# Reviewing a nanobody against a Rhizobiaceae helix-turn-helix protein

The target is a helix-turn-helix domain-containing protein from Rhizobiaceae, possibly just one domain of it. The site spans its N-terminal helix, nearby loops and a strand region.

Target sequence: MSPPDRILIAARILVGQTQRELAKATGFTQKTVYLIEKGEAGFGAVERLTQHFEQCGITFIKPDGSEGWGVRASSLTAGYRRNTSNQSSSD

Starting nanobody: QVQLQESGGGTVQPGGSLKLSCSAAPEPGYRVQIMGWFRQAPGQEREFVAGIRLGTGRTYYADSVKGRFTISRDNAMNAVYLQMNSVKAEDTAVYYCAALVLNLLTSDLVFYLYWGQGTQVTVSS

Co-folded model of the target and the binder:
Amino acid sequence: MSPPDRILIAARILVGQTQRELAKATGFTQKTVYLIEKGEAGFGAVERLTQHFEQCGITFIKPDGSEGWGVRASSLTAGYRRNTSNQSSSD
Amino acid sequence: QVQLQESGGGTVQPGGSLKLSCSAAPEPGYRVQIMGWFRQAPGQEREFVAGIRLGTGRTYYADSVKGRFTISRDNAMNAVYLQMNSVKAEDTAVYYCAALVLNLLTSDLVFYLYWGQGTQVTVSS
């Protein structure tokens, strides 16, 4: 099950990319990125974009009974770990 | 886990301006990292309009609104604003605030997407 368009948009912004930058990073045209983000692209394009984000350190978390789709980001990709390092923080 | 409240919708003439607001009220242990706007016109799919990373202030726009709309933030209030200038008939839609929210109660850095109830913008001559 692939992440929906709105979750792929969230992942793009979480990794800090514009549509143009994402197109360049993936080899897609800007139109293809636009169509994926509108939910109008084919399965193969959606799957390839999903794999791109996974290679960037994103994990997509499928819905369960209590939450919708989740996105996990590593510090290598998103730079967010600094605020969650309290268990090992020097501050 | 996060309450989102939009305001500022209404009717505006073509070429006019309107400013939308959205405030986020996260529960303790949740941090709003990204906020933005989507819109949905009748009979169409919901589409991305603009987003902002609250920590850096970096902004992201759909091509259809670049140069006309500006997203901005007020981090003290967990609020964002969408300044809509030079509006066109095709901007008529329900505008939804969206927030990507980090759960700090776990160590695994999971973000979830939350939505407001929507505010109607109508561009009419």
């Amino acid at each position: 099950m692939s992440p929906p368009d709105r979750i792929l948009i969230a992942a793009r912004i979480l990794v800090g990319q514009t549509q143009r930058e994402l197109a360049k990073a993936t080899g897609f045209t800007q139109k293809t990125v636009y169509l994926i983000e509108k939910g109008e692209a084919g399965f193969g394009a959606v799957e390839r974009l999903t794999q791109h984000f996974e290679q960037c350190g994103i994990t997509f978390i499928k819905p369960d009974g209590s939450e919708g789709w989740g996105v996990r980001a590593s510090s290598l990709t998103a730079g967010y770990r600094r605020n969650t390092s309290n268990q090992s923080s020097s501050d | 886990q996060v309450q989102l409240q939009e305001s500022g919708g209404g009717t505006v003439q073509p070429g006019g301006s309107l400013k939308l607001s959205c405030s986020a009220a996260p529960e303790p242990g949740y941090r709003v990292q990204i906020m933005g706007w989507f819109r949905q016109a009748p009979g169409q799919e919901r589409e991305f309009v603009a987003g902002i990373r609250l920590g850096t202030g970096r902004t992201y726009y759909a091509d259809s609104v670049k140069g006309r709309f500006t997203i901005s933030r007020d981090n003290a209030m967990n609020a964002v604003y969408l300044q809509m200038n030079s509006v066109k008939a095709e901007d008529t839609a329900v505008y939804y605030c969206a927030a990507l929210v980090l759960n700090l109660l776990t160590s695994d850095l999971v973000f979830y997407l939350y939505w407001g109830q929507g505010t109607q913008v109508t561009v009419s001559s």

All structures and binding outcomes here come from a predictive model, not from measurement. Numbering is sequential along each chain, without an antibody scheme. Every substitution is in the binder, and each candidate is compared with the working design, the best so far.

## Glycine 55 to arginine, tyrosine 112 to tryptophan

The binder with these substitutions is predicted to bind far less avidly than the starting design. In CDR3, Tyr112 lies along target Glu67 to Gly70, whereas tryptophan touches Ile61 and Gly70. CDR2 position 55 makes no steady contact either way, and binder Phe111 stops packing against target Val71.

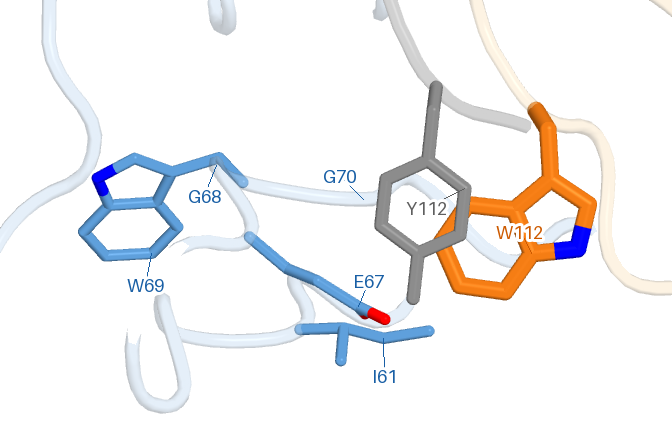
Tyrosine 112 to tryptophan near target Ile61 and Glu67 to Gly70, with the old side chain gray, the new one orange and target residues blue. Dashes in these pictures mark polar contacts in a single prediction; a bond that most other predictions lack is treated as absent in the text.

## Arginine 53 to asparagine, leucine 105 to phenylalanine, tyrosine 112 to tryptophan

According to the prediction, this combination makes the binder worse at holding the target. In CDR2, Asn53 lacks the arginine's hydrogen bonds to the backbone of target Ile13 and Leu14. Trp112 keeps the tyrosine's partners, CDR3 position 105 stays uninvolved, and Phe111 again loses its packing on target Val71.

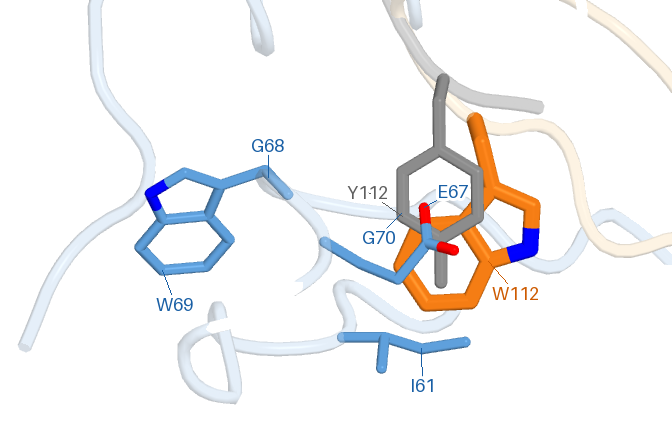
Tyrosine 112 to tryptophan beside target Ile61 and Glu67 to Gly70.

## Tyrosine 112 to tryptophan

Alone, this substitution greatly reduces predicted affinity. The ring keeps target Gly68 to Gly70 but loses Glu67, while binder Arg53 gains a hydrogen bond to the backbone of target Ala78. The larger ring may fit this glycine-rich surface poorly, although the contact changes are small for such a loss.

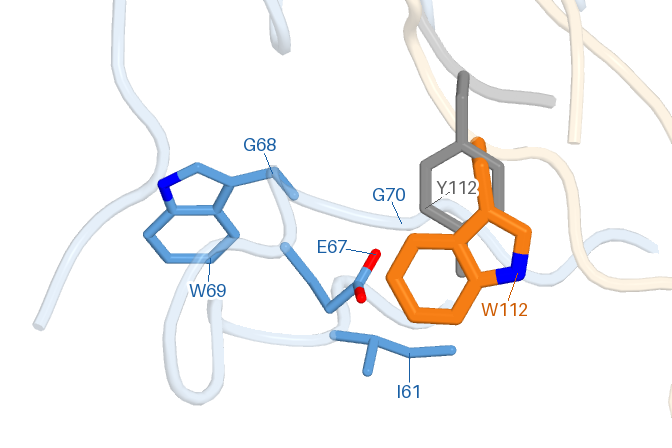
Tyrosine 112 to tryptophan with target Ile61 and Glu67 to Gly70.

## Glycine 55 to arginine

Relative to the working design, this substitution gives a poorer predicted binder. Arginine, like glycine, finds no steady partner, and binder Phe111 no longer packs on target Val71. The contacts offer no clear cause.

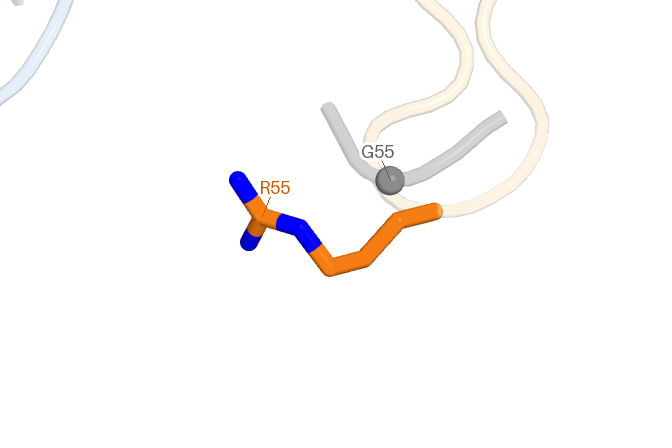
Glycine 55 to arginine, with no target residue close enough to draw.

## Arginine 53 to glutamate, arginine 58 to leucine, leucine 104 to phenylalanine

This candidate is expected to bind far less avidly, and the model cannot place it reliably. Neither CDR2 replacement can reproduce the arginine interactions: Arg53 hydrogen-bonds to the backbone of target Ile13 and Leu14, and Arg58 to that of Gly16, while also forming a salt bridge with Glu21. CDR3 Leu104 has no steady contact to lose. Individual effects cannot be separated.

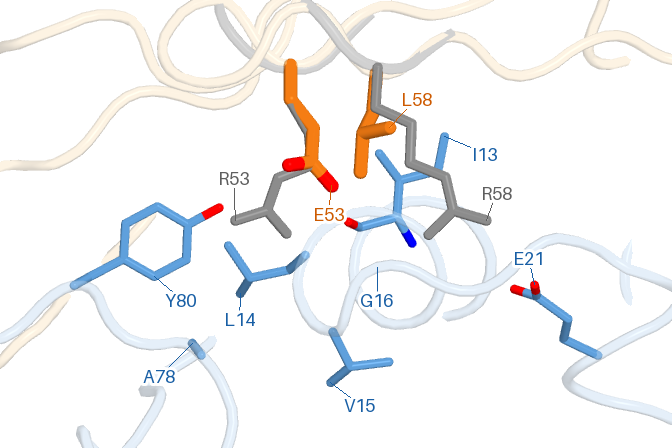
Arginine 53 to glutamate and arginine 58 to leucine, laid onto the earlier pose near target Ile13 to Gly16 and Glu21.

## Isoleucine 34 to leucine

The prediction is that this CDR1 substitution leaves the binder worse at holding the target. Both isomers pack on target Ile13 and Leu14, and binder Tyr114 even gains a hydrogen bond to target Glu67. The contacts do not explain the loss, though leucine's different branching may matter.

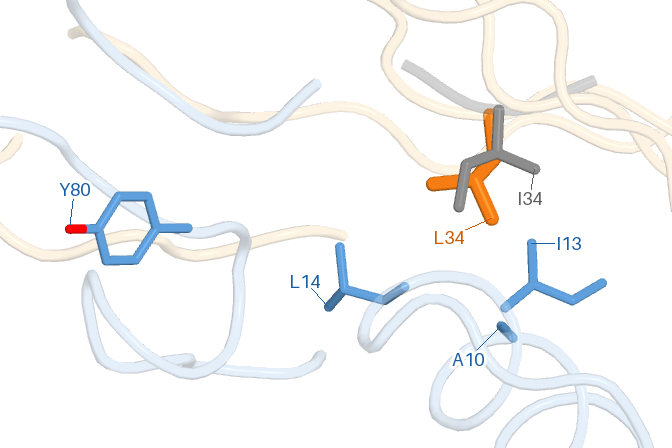
Isoleucine 34 to leucine near target Ile13 and Leu14.

## Leucine 100 to isoleucine

This CDR3 substitution sharply reduces computed affinity. Either side chain meets target Ala10 and Leu14, but with isoleucine, binder Phe111 loses its packing on target Val71. Branching closer to the backbone may crowd this hydrophobic patch.

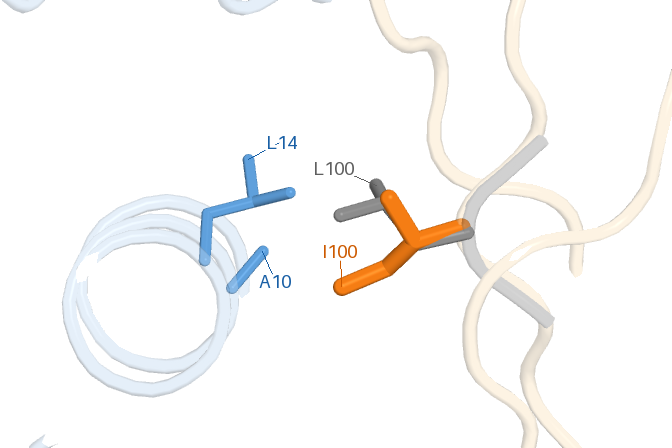
Leucine 100 to isoleucine against target Ala10 and Leu14.

## Tyrosine 60 to methionine

Against the working design, this CDR2 substitution makes a much poorer predicted binder, with no dependable pose. Tyr60 covers target Ile13 and Gly16 to Thr18, where the helix gives way to a loop. Flexible methionine probably cannot replace its broad, flat ring.

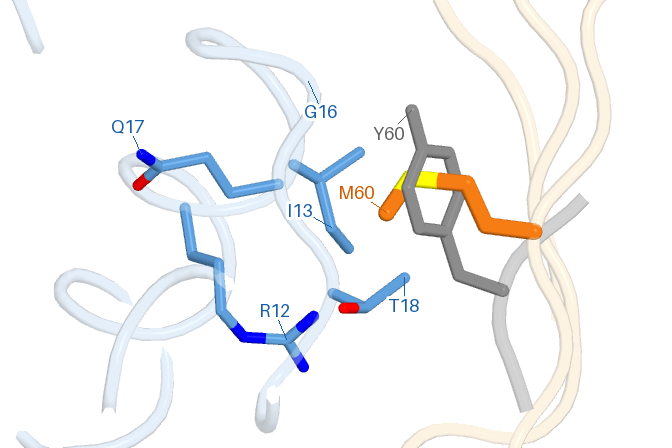
Tyrosine 60 to methionine near target Ile13 and Gly16 to Thr18.

## Serine 107 to tryptophan, tyrosine 112 to glycine

The binder with this CDR3 pair should, by prediction, bind far less avidly. Its placement is uncertain. Ser107 has no steady contact, while glycine removes the ring lying on target Glu67 to Gly70. That removal is a plausible cause, but the added tryptophan could contribute.

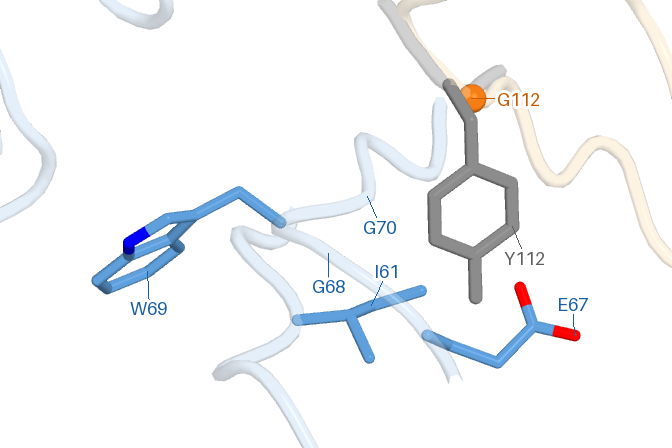
Tyrosine 112 to glycine beside target Ile61 and Glu67 to Gly70.

## Leucine 113 to isoleucine

According to the model, this CDR3 substitution makes the binder much worse at holding the target. Leucine packs on target Arg6 and Ile7, isoleucine only on Ile7. The pose shifts and binder Phe111 loses its packing on target Val71, suggesting that leucine's shape helps seat the loop.

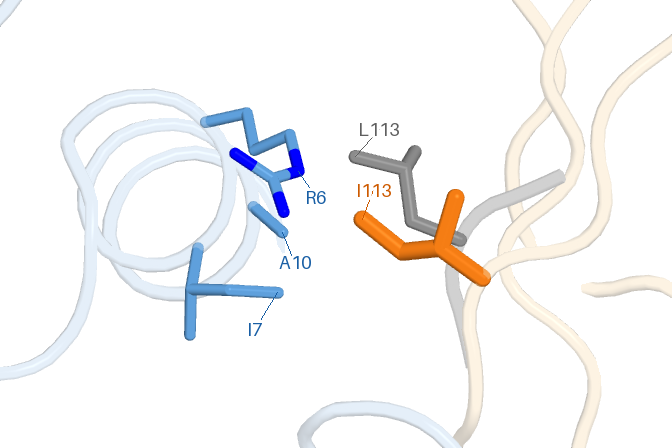
Leucine 113 to isoleucine near target Arg6, Ile7 and Ala10.

## Valine 110 to tyrosine, tyrosine 112 to isoleucine

These CDR3 substitutions greatly reduce predicted affinity, and no reliable complex emerges. Tyrosine adds bulk where Val110 meets target Ile61, and isoleucine removes the ring along target Glu67 to Gly70. Either could spoil the fit.

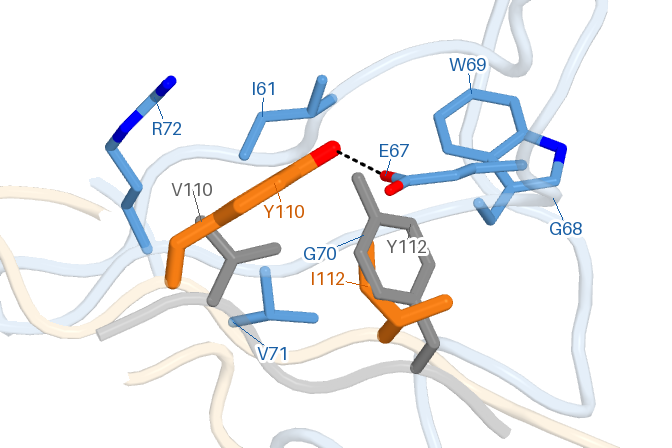
Valine 110 to tyrosine and tyrosine 112 to isoleucine near target Ile61 and Glu67 to Arg72.

## Glutamine 33 to glutamate, arginine 53 to asparagine, aspartate 108 to glutamate

Relative to the working design, this trio makes a better predicted binder, and all three are carried forward. CDR3 Glu108 keeps the aspartate's packing and salt bridge with target Arg72, perhaps at a more comfortable reach. CDR1 position 33 has no steady contact, and Asn53 gives up the arginine's hydrogen bonds. The contacts do not explain the gain. Binder Phe111 loses its packing on target Val71 here too, so that loss need not mean a worse outcome.

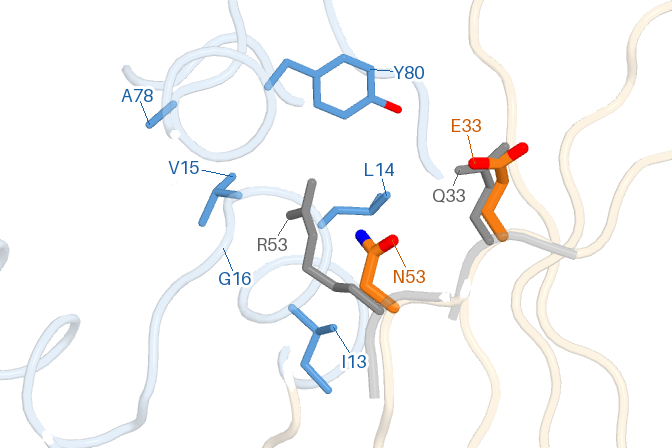
Arginine 53 to asparagine and glutamine 33 to glutamate near target Ile13 to Gly16, Ala78 and Tyr80.

## Isoleucine 34 to valine

The binder with valine is expected to bind more avidly, and becomes the working design. Valine still packs on target Ile13 and Leu14. Binder Asn53 now hydrogen-bonds to their backbone, and Tyr60 to that of target Gly16, so the smaller side chain may let CDR2 settle closer. Binder Glu108 and Tyr112 give up packing on target Arg72 and Gly68, respectively.

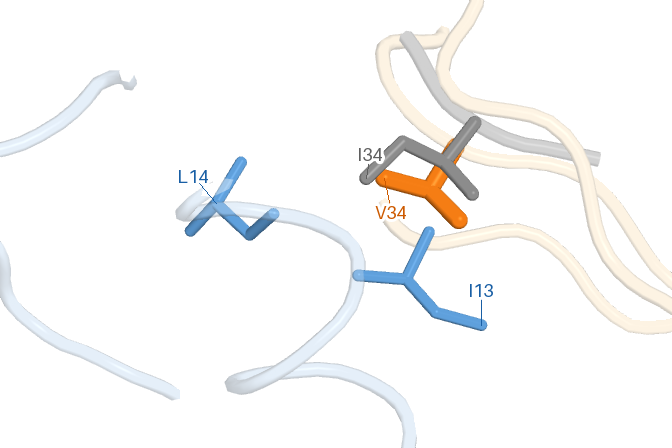
Isoleucine 34 to valine against target Ile13 and Leu14.

## Tyrosine 60 to glutamine, leucine 100 to glutamine

The prediction has this pair holding the target far worse, without a trustworthy pose. Glutamine replaces both the ring over target Ile13 and Gly16 to Thr18 and the leucine against Ala10 and Leu14. A flexible polar side chain probably suits neither packing role.

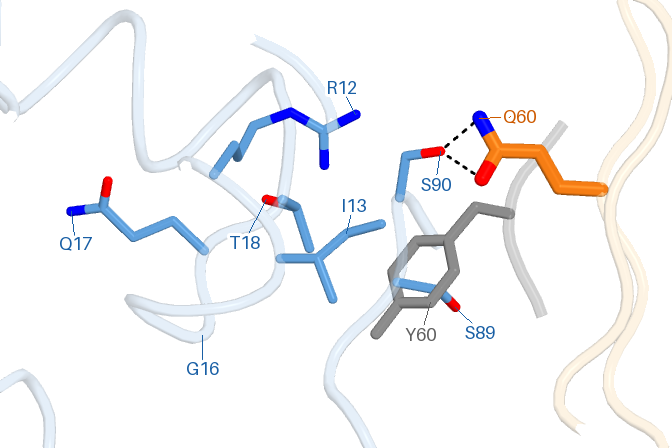
Tyrosine 60 to glutamine near target Ile13 and Gly16 to Thr18.

## Glutamate 108 to histidine

This substitution reduces predicted affinity. Histidine only grazes target Arg72, and the missing salt bridge is the likely cost. Binder Asn53 also loses its hydrogen bonds and Val34 its contact with target Leu14, although Tyr112 regains target Gly68.

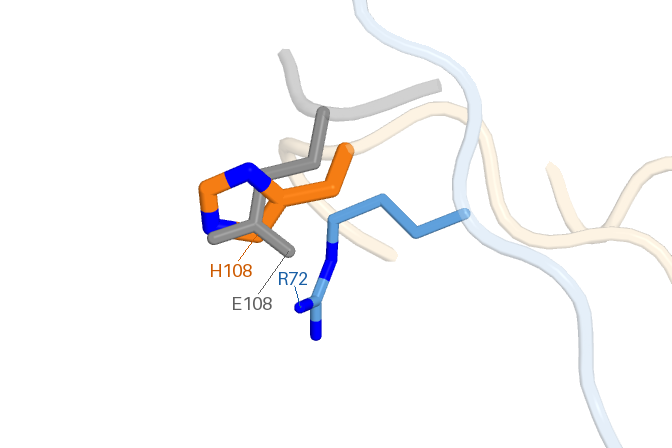
Glutamate 108 to histidine beside target Arg72.

## Glycine 55 to arginine, threonine 56 to isoleucine

Compared with the working design, this CDR2 pair makes a better predicted binder, and both substitutions are kept. Neither original residue has a steady contact, but Arg55 packs on target Tyr80 and Ile56 on Thr84, extending the interface onto the C-terminal loop. Arg55 alone was unfavorable in the starting design, so its value may depend on Ile56 or the intervening substitutions.

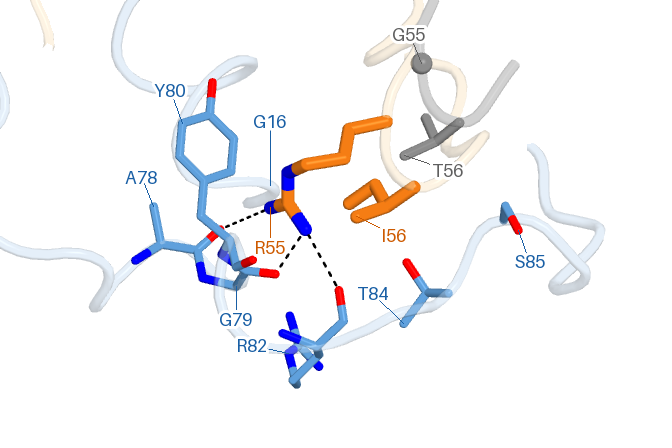
Glycine 55 to arginine and threonine 56 to isoleucine near target Tyr80 and Thr84.

## Glycine 51 to valine

With this CDR2 substitution, the binder is predicted to bind far less avidly. Valine packs on target Ile13, which glycine only brushes, but the added bulk apparently displaces the binder. Its Val34, Phe38 and Glu47 lose contacts with target Leu14, Arg6 and Lys38, respectively, and its Lys66 approaches the like-charged target Arg20. New packing by binder Glu108 and Tyr112 does not compensate.

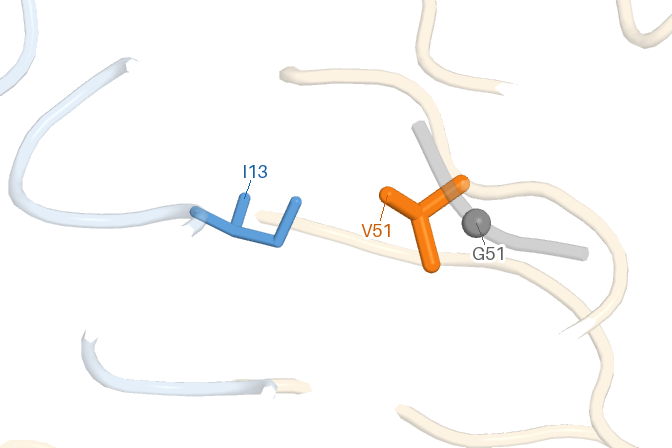
Glycine 51 to valine against target Ile13.

## Arginine 55 to lysine, isoleucine 56 to methionine, tyrosine 112 to phenylalanine

According to the prediction, these substitutions leave the binder about as good at holding the target, and the working design stands. Lys55 still packs on target Tyr80, while Met56 trades Thr84 for Gly16. Phe112 keeps target Ile61, Glu67 and Gly70 but loses Trp69, and binder Phe111 regains packing on target Val71. The tyrosine hydroxyl seems dispensable, at least in this combination.

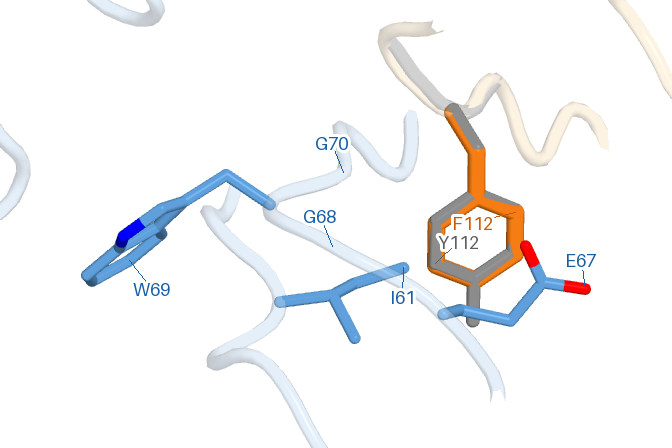
Tyrosine 112 to phenylalanine beside target Ile61 and Glu67 to Gly70.

## The overall best design

The best design carries Glu33, Val34, Asn53, Arg55, Ile56 and Glu108. It is predicted to bind far better than the start, with a confidently modelled interface.

Final nanobody: QVQLQESGGGTVQPGGSLKLSCSAAPEPGYRVEVMGWFRQAPGQEREFVAGINLRIGRTYYADSVKGRFTISRDNAMNAVYLQMNSVKAEDTAVYYCAALVLNLLTSELVFYLYWGQGTQVTVSS

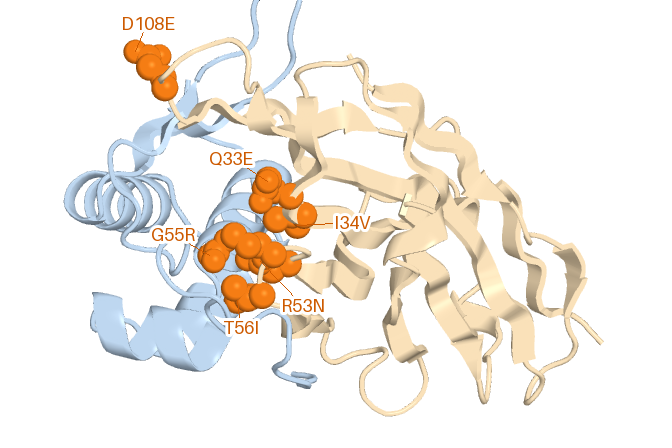
The final complex, with the target pale blue, the binder pale orange and side chains that differ from the start as orange spheres.

## What this target wants

On the target's N-terminal helix, the predictions favor precisely shaped hydrophobic side chains: binder Val34 against Ile13 and Leu14, Leu100 against Ala10 and Leu14, and Leu113 against Arg6 and Ile7. At the helix's end, they favor the ring of binder Tyr60 and hydrogen bonds from Asn53 and Arg58 to the target backbone, with Arg58 also pairing with target Glu21.

Along the target's strand region, binder Leu109, Phe111 and Leu113 make backbone hydrogen bonds with Ala73, Val71 and Trp69. Here the predictions favor an acid at binder position 108 for target Arg72 and a single aromatic ring at 112. Near target Tyr80, they accept a long basic side chain at binder position 55 alongside a hydrophobic one at 56.

The predictions argue against adding bulk at binder position 51, placing tryptophan at 112, removing the ring at 60 or the charge at 108, and treating leucine and isoleucine as interchangeable at 34, 100 or 113.